# Fitting a helical minibinder to a LytTR-type protein

The starting design is a 63-residue minibinder that lays two helices against loops and strands of its target, an HTH LytTR-type domain-containing protein from Spirosoma. Every structure and binding verdict here comes from computation, not experiment.

Target: MIPAIGITTRSIKVPGLEIPVLLNSIIRLQGDSNYTWLHLTAGVRPMLIAKNLKWFEDMIPEFVRVHKSELINPSFVQKYSAYNSTTLEVSLPNKHTVKVSRRRIDAVLIKLKHHRTNLC

Starting design: QNYSKAFIDRFLKYQNKLAIYANRSGDPKLIAKYNELFDESFKDMEKALKALVKTVKEVEAAQ

Predicted starting complex, target first:
């Protein structure tokens, strides 16, 4: 049985830009005070948007909040490594790793495992 | 009073538009051009910030 065919490429409208941003172009979002860095695919330098990370978290329920300053696209997770009960790192493209905050580890593991089982 | 804000808003608008166009195109030349412009701007801003911080600290130390 073929799963539902219809690759839906969702995009978001960000303030100050008339061109929407494709979610599949975003690897991760990095919060910086009232700004957020959007780290993109294809080796493009990041975009800086004048919205805090929570605004993006609310707008993009598909992404996983792993740190107070990090929201990741689970479709780009290459692996995750638990060094002990208080340390979890998530590997993303271009040899980038993100440390998951202690209180989020259990929830992040659940979300990452769930995302893996739903891949086509 | 808001000339600096207007410049920053316009700077980010065009930098972000180029980022989106480069990303969508997949064109290595356009990506390289955007990255070059980004890196040059970032280096210039960092240098200016470091000079400002150093100068403020020197003034404060003299008081």

The first helix rests I20 against target L17, I19 and M47. The second gathers Y34, N35, F38 and D39 around target R45.

Target residues are labelled as such throughout, and the rest are the binder's. Each step makes replacements in the parent, the best design so far, and only an improved variant is carried forward.

## Along the target's loops

Q: After K17L, N23E and F38G, how well does this binder bind?

A: Better, by prediction, so all three carry forward. L17 trades a salt bridge with target E18 for nonpolar contact with target L17, still touching target I19. The longer E23 hydrogen-bonds to target S25 and T41 and lies against target L40 and V44. Nearby, K13 picks up the salt bridge. These gains apparently outweigh losing the F38 ring against target W37, R45 and P46, though no single replacement can take the credit.

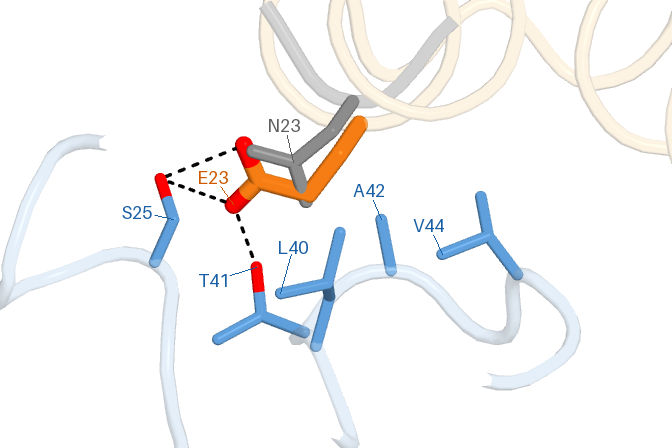
N23E, with the old side chain gray, the new one orange, and target S25, L40, T41 and V44 blue. In every panel, a dashed line is a polar contact in that particular model; the discussion ignores those that don't recur across predictions.

Q: Suppose we swap in K13F and Q15R. Is that an upgrade?

A: Yes, a predicted upgrade, and the new parent. F13 leans on target E18 where lysine made a salt bridge. R15 hydrogen-bonds to the backbone of target P46, whereas glutamine bonded to target R45, and D39 regains a salt bridge with target R45. The ring's broad surface or arginine's reach may help, but their effects are not separated.

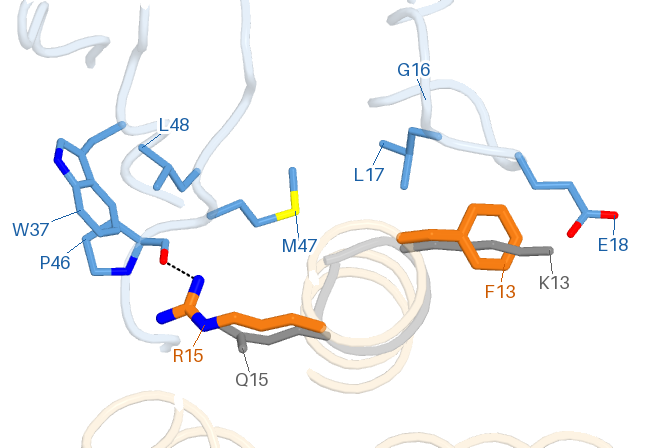
K13F and Q15R beside target E18, W37 and P46.

Q: Do F13K, R24E and F42Y make the binder bind better?

A: No, predicted binding is far worse, with no reliable placement on the target. In the parent, F13 touches target E18, F42 meets target W37 and L48, and R24 hydrogen-bonds to the backbone of target P20. Glutamate cannot donate that bond, which is one possible cause.

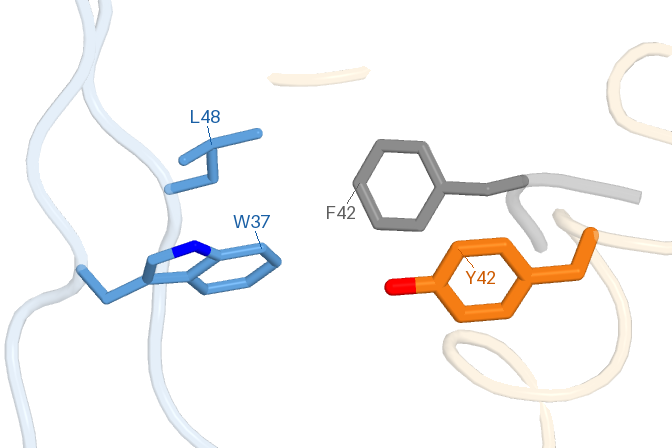
F42Y overlaid on the parent's pose, near target W37 and L48.

Q: What effect do A22S, E23H and N35E have on binding?

A: A strongly unfavourable one in the model, which finds no convincing fit. The parent's A22 only grazes target V44, but E23 bonds to target S25 and T41, and N35 to the backbone of target G43 and R45. Disturbing those hydrogen bonds seems the likelier problem.

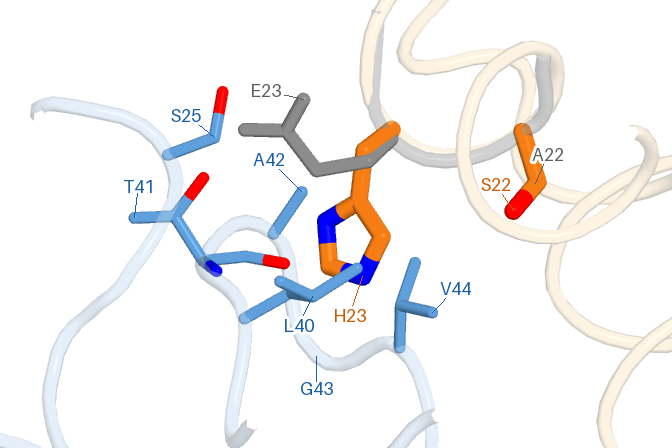
E23H and A22S on the parent's pose, near target S25, T41 and V44.

## Around target M47 and W37

Q: Do A19I, I20T and Y21D weaken or strengthen the grip?

A: They weaken the predicted grip greatly, leaving the pose uncertain. The original residues together cover a nonpolar patch formed by target L17, I19 and M47. Threonine and aspartate probably suit it poorly, while isoleucine may crowd alanine's spot.

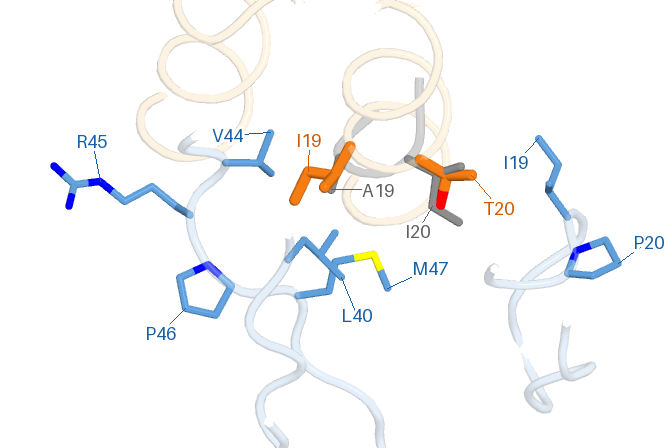
I20T and A19I on the parent's pose, near target I19 and M47.

Q: How well does the binder bind after I20V, E23N and N35M?

A: Probably far less well, as no dependable complex is predicted. Valine offers the nonpolar patch less surface, asparagine may fall short of target S25, and methionine cannot reproduce the N35 side chain's hydrogen bonds. Any of these could contribute.

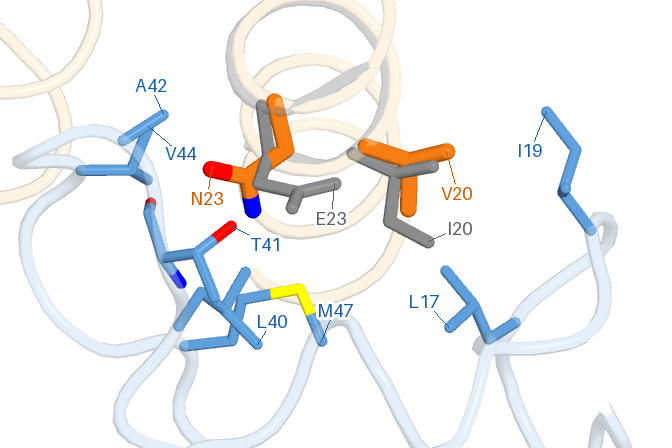
E23N and I20V on the parent's pose, near target I19, T41 and M47.

Q: Would swapping in R15P and F42T be an upgrade?

A: No, a large predicted downgrade, with no settled binding position. Proline removes the arginine that bonds to target P46 and may kink the first helix. Threonine replaces the ring lying against target W37 and L48.

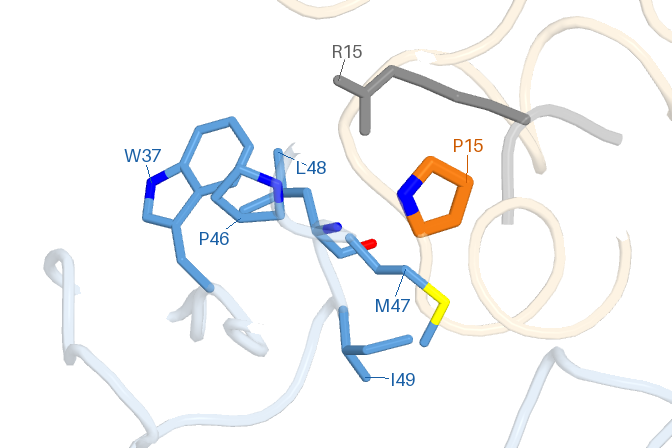
R15P on the parent's pose, near target W37, P46 and L48.

Q: Does G38F make the binder bind better?

A: Yes, predicted binding goes up, and this becomes the parent. Glycine makes no lasting contact, whereas the restored phenylalanine nestles against target W37, R45 and P46. The gain belongs to this lone replacement, even though R15 loses its hydrogen bond and F42 leaves target W37. The ring probably fills a gap, and phenylalanine also suits a helix better than glycine.

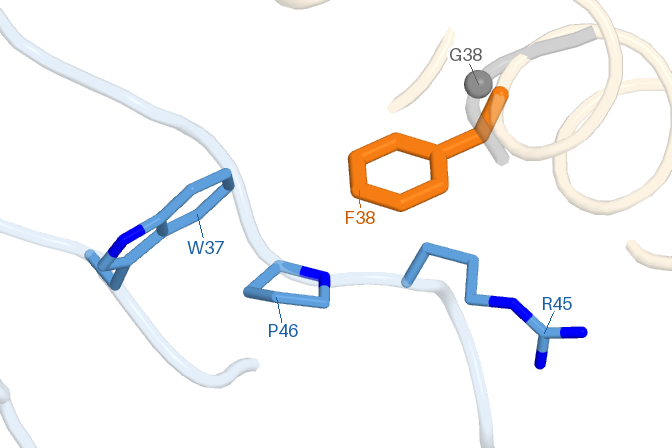
G38F beside target W37, R45 and P46.

## The target's T41 to P46 loop and its neighbours

Q: How do I31W and D39Q affect binding?

A: Predicted binding suffers badly, and the binder's placement is unclear. The parent's I31 fits against target A42 and V44, where tryptophan may be too bulky. Neutral glutamine also cannot keep the D39 salt bridge with target R45.

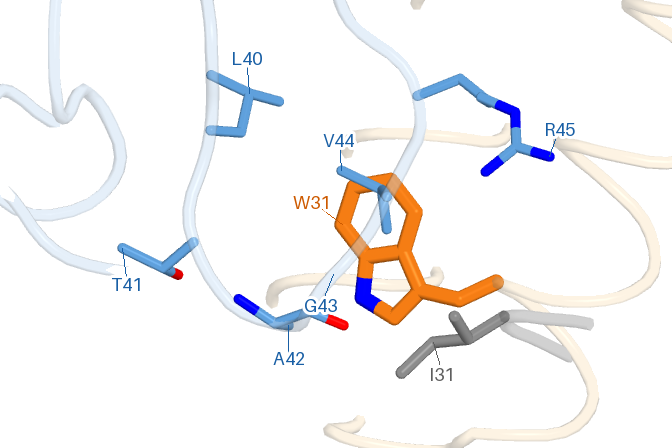
I31W on the parent's pose, near target A42 and V44.

Q: Do F13R and N35E loosen or tighten the grip?

A: They loosen the modelled grip sharply, with no trustworthy pose. Arginine removes the ring resting on target E18. Glutamate might look like a partner for target R45, but it lacks asparagine's hydrogen-bond donor, which the loop's backbone may need.

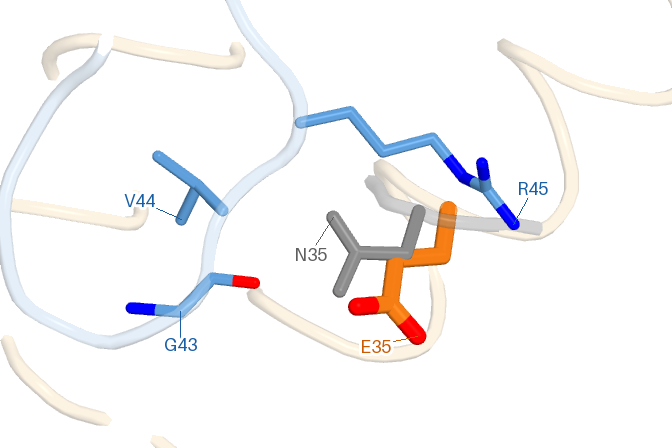
N35E beside target G43, V44 and R45.

Q: With I20Y, E23N and N35Y in place, how well does it bind?

A: Much less well, the prediction suggests, and no clear arrangement emerges. The tyrosines may be too large for the spaces beside target M47 and G43, while asparagine shortens the reach toward target S25 and T41.

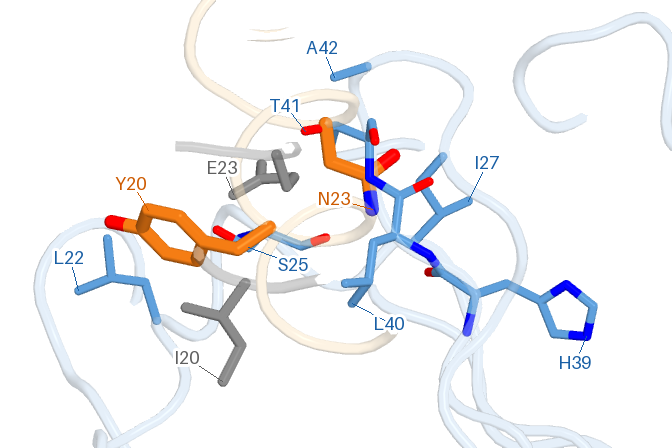
I20Y and E23N on the parent's pose, near target L22, S25 and T41.

Q: Suppose L12S and I20M go in. Is that an upgrade?

A: No, a steep computed downgrade, without a credible docking. The parent's L12 only brushes target L48, while I20 sits amid the nonpolar patch. Flexible methionine may fit there less well than branched isoleucine, although serine could also destabilize the helix.

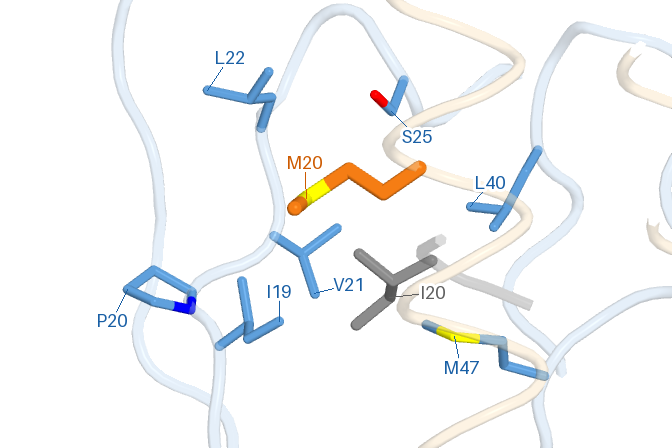
I20M on the parent's pose, near target I19, L40 and M47.

Q: Do A19T, E23D and N35Q improve binding?

A: No, expected binding is far worse, and the pose is unresolved. Aspartate and glutamine keep the old chemistry but change its reach, which may misalign hydrogen bonds to the target loop. Threonine adds polar bulk where A19 meets target M47.

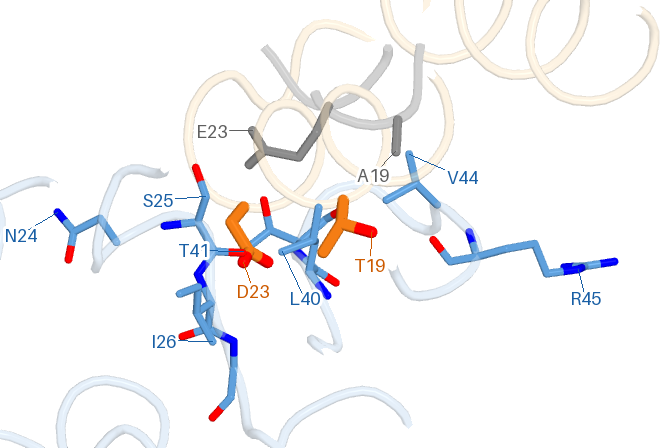
E23D and A19T on the parent's pose, near target S25, T41 and V44.

Q: What do F13L and N35Q do to binding?

A: The predicted effect is very unfavourable, with no firm placement. Leucine lacks the flat face that F13 presents to target E18, and glutamine may overshoot the backbone of target G43 and R45. Either could be responsible.

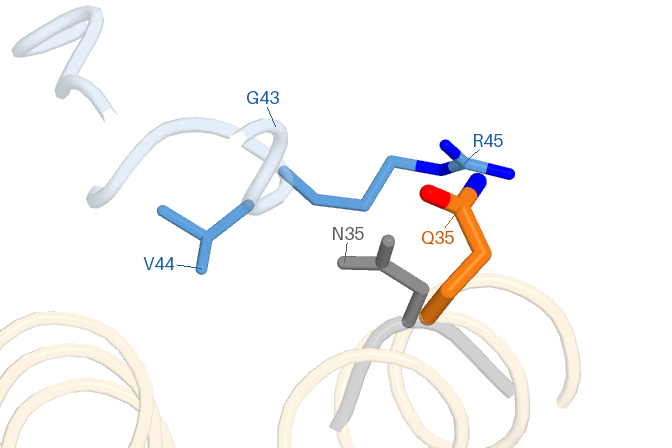
N35Q on the parent's pose, near target G43, V44 and R45.

## Side chains facing target V44 and M47

Q: Is the grip weaker or stronger with A19G, I20S and I31S?

A: Far weaker in the model, which cannot place the binder reliably. Each replacement strips away nonpolar surface: A19 and I20 cover target M47, and I31 covers target A42 and V44. Glycine and serine probably bury too little of these residues.

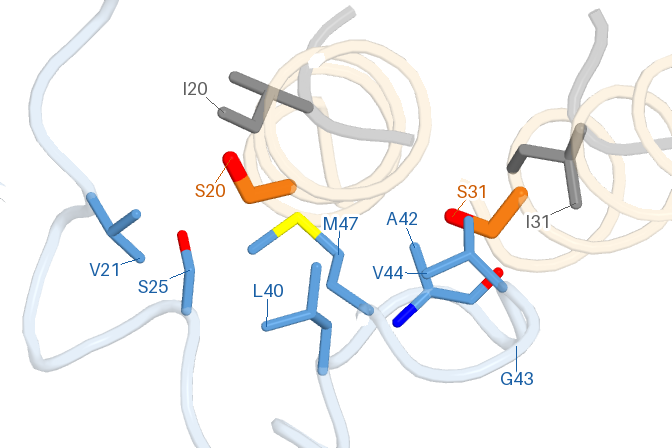
I20S and I31S on the parent's pose, near target A42, V44 and M47.

Q: After E23Q and F38N, how well does the binder hold on?

A: Far less well, by prediction. Q23 keeps contact with target T41 and V44 but loses target S25 and L40. N38 still touches target R45 but not target W37 or P46. Glutamate's charge, the ring's breadth or both appear to matter.

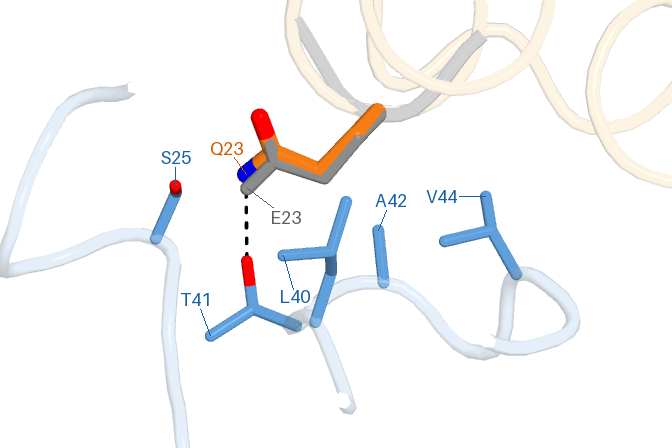
E23Q beside target S25, L40, T41 and V44.

Q: Would A22F be an upgrade?

A: No, a large predicted downgrade from this replacement alone. Like alanine, the ring only skims target V44. Elsewhere, Y34 loses its hydrogen bonds to the backbone of target R45 and P46, while L12 gains contact with target L48 and F13 with target L17. The bulk may shift the whole binder, since local contacts do not explain the drop.

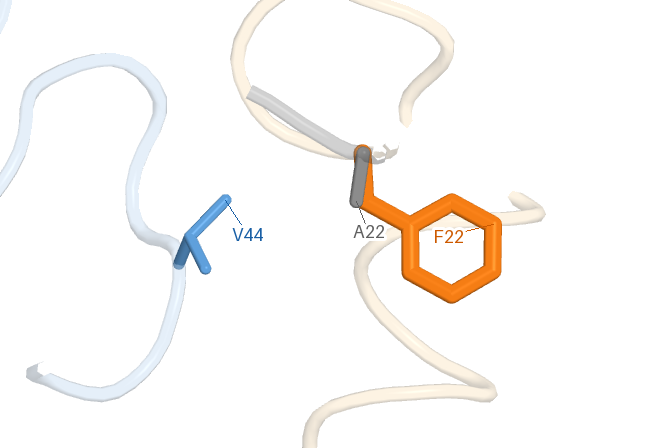
A22F beside target V44.

Q: What is the effect of F13Y, I20V and Y34F on binding?

A: Computed binding suffers heavily. Y13 touches target G16 and L17 instead of target E18, and V20 keeps target M47 but loses target L17 and I19. F34 still lies against target V44 and R45, but the backbone hydrogen bonds vanish along with the hydroxyl. Looser packing and lost bonds probably share the blame.

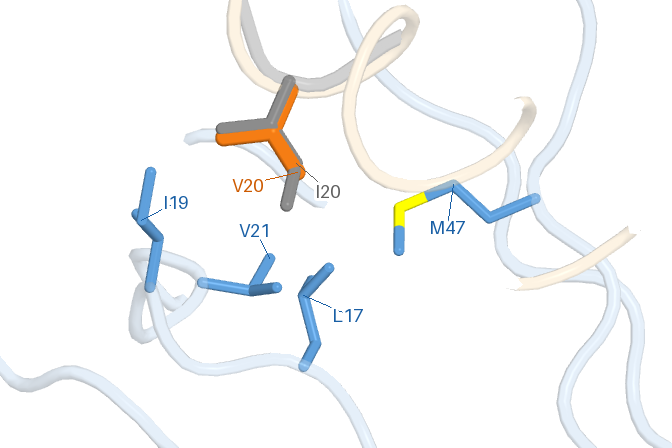
I20V beside target L17, I19 and M47.

## The whole interface

The best design is the parent from step 8, with far better predicted binding than the start. It carries K13F, Q15R, K17L and N23E, with the original F38 restored.

Final design: QNYSKAFIDRFLFYRNLLAIYAERSGDPKLIAKYNELFDESFKDMEKALKALVKTVKEVEAAQ

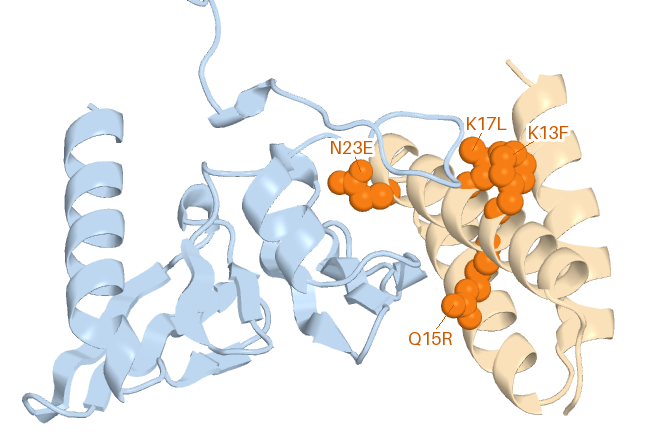
The final complex, with the target pale blue, the binder pale orange, and side chains that differ from the start as orange spheres.

On the first helix, the predictions favor nonpolar cover for target L17, I19 and M47, supplied by binder L17, A19, I20 and Y21. Alongside, F13 rests on target E18, E23 hydrogen-bonds to target S25 and T41, and N16 and R24 bond to the target backbone.

On the second helix, they favor I31 against target A42 and V44, Y34 and N35 for backbone hydrogen bonds, and acidic D39 opposite target R45. The ring at position 38 has the most direct support, because its benefit appears in isolation.

The predictions argue against a bulky ring at position 22 and glycine at 38. They also discourage departing from I20, E23 or N35, even conservatively, although those replacements always come with others. Overall, they favor snug nonpolar packing, bordered by polar side chains of just the length to meet the target's loops.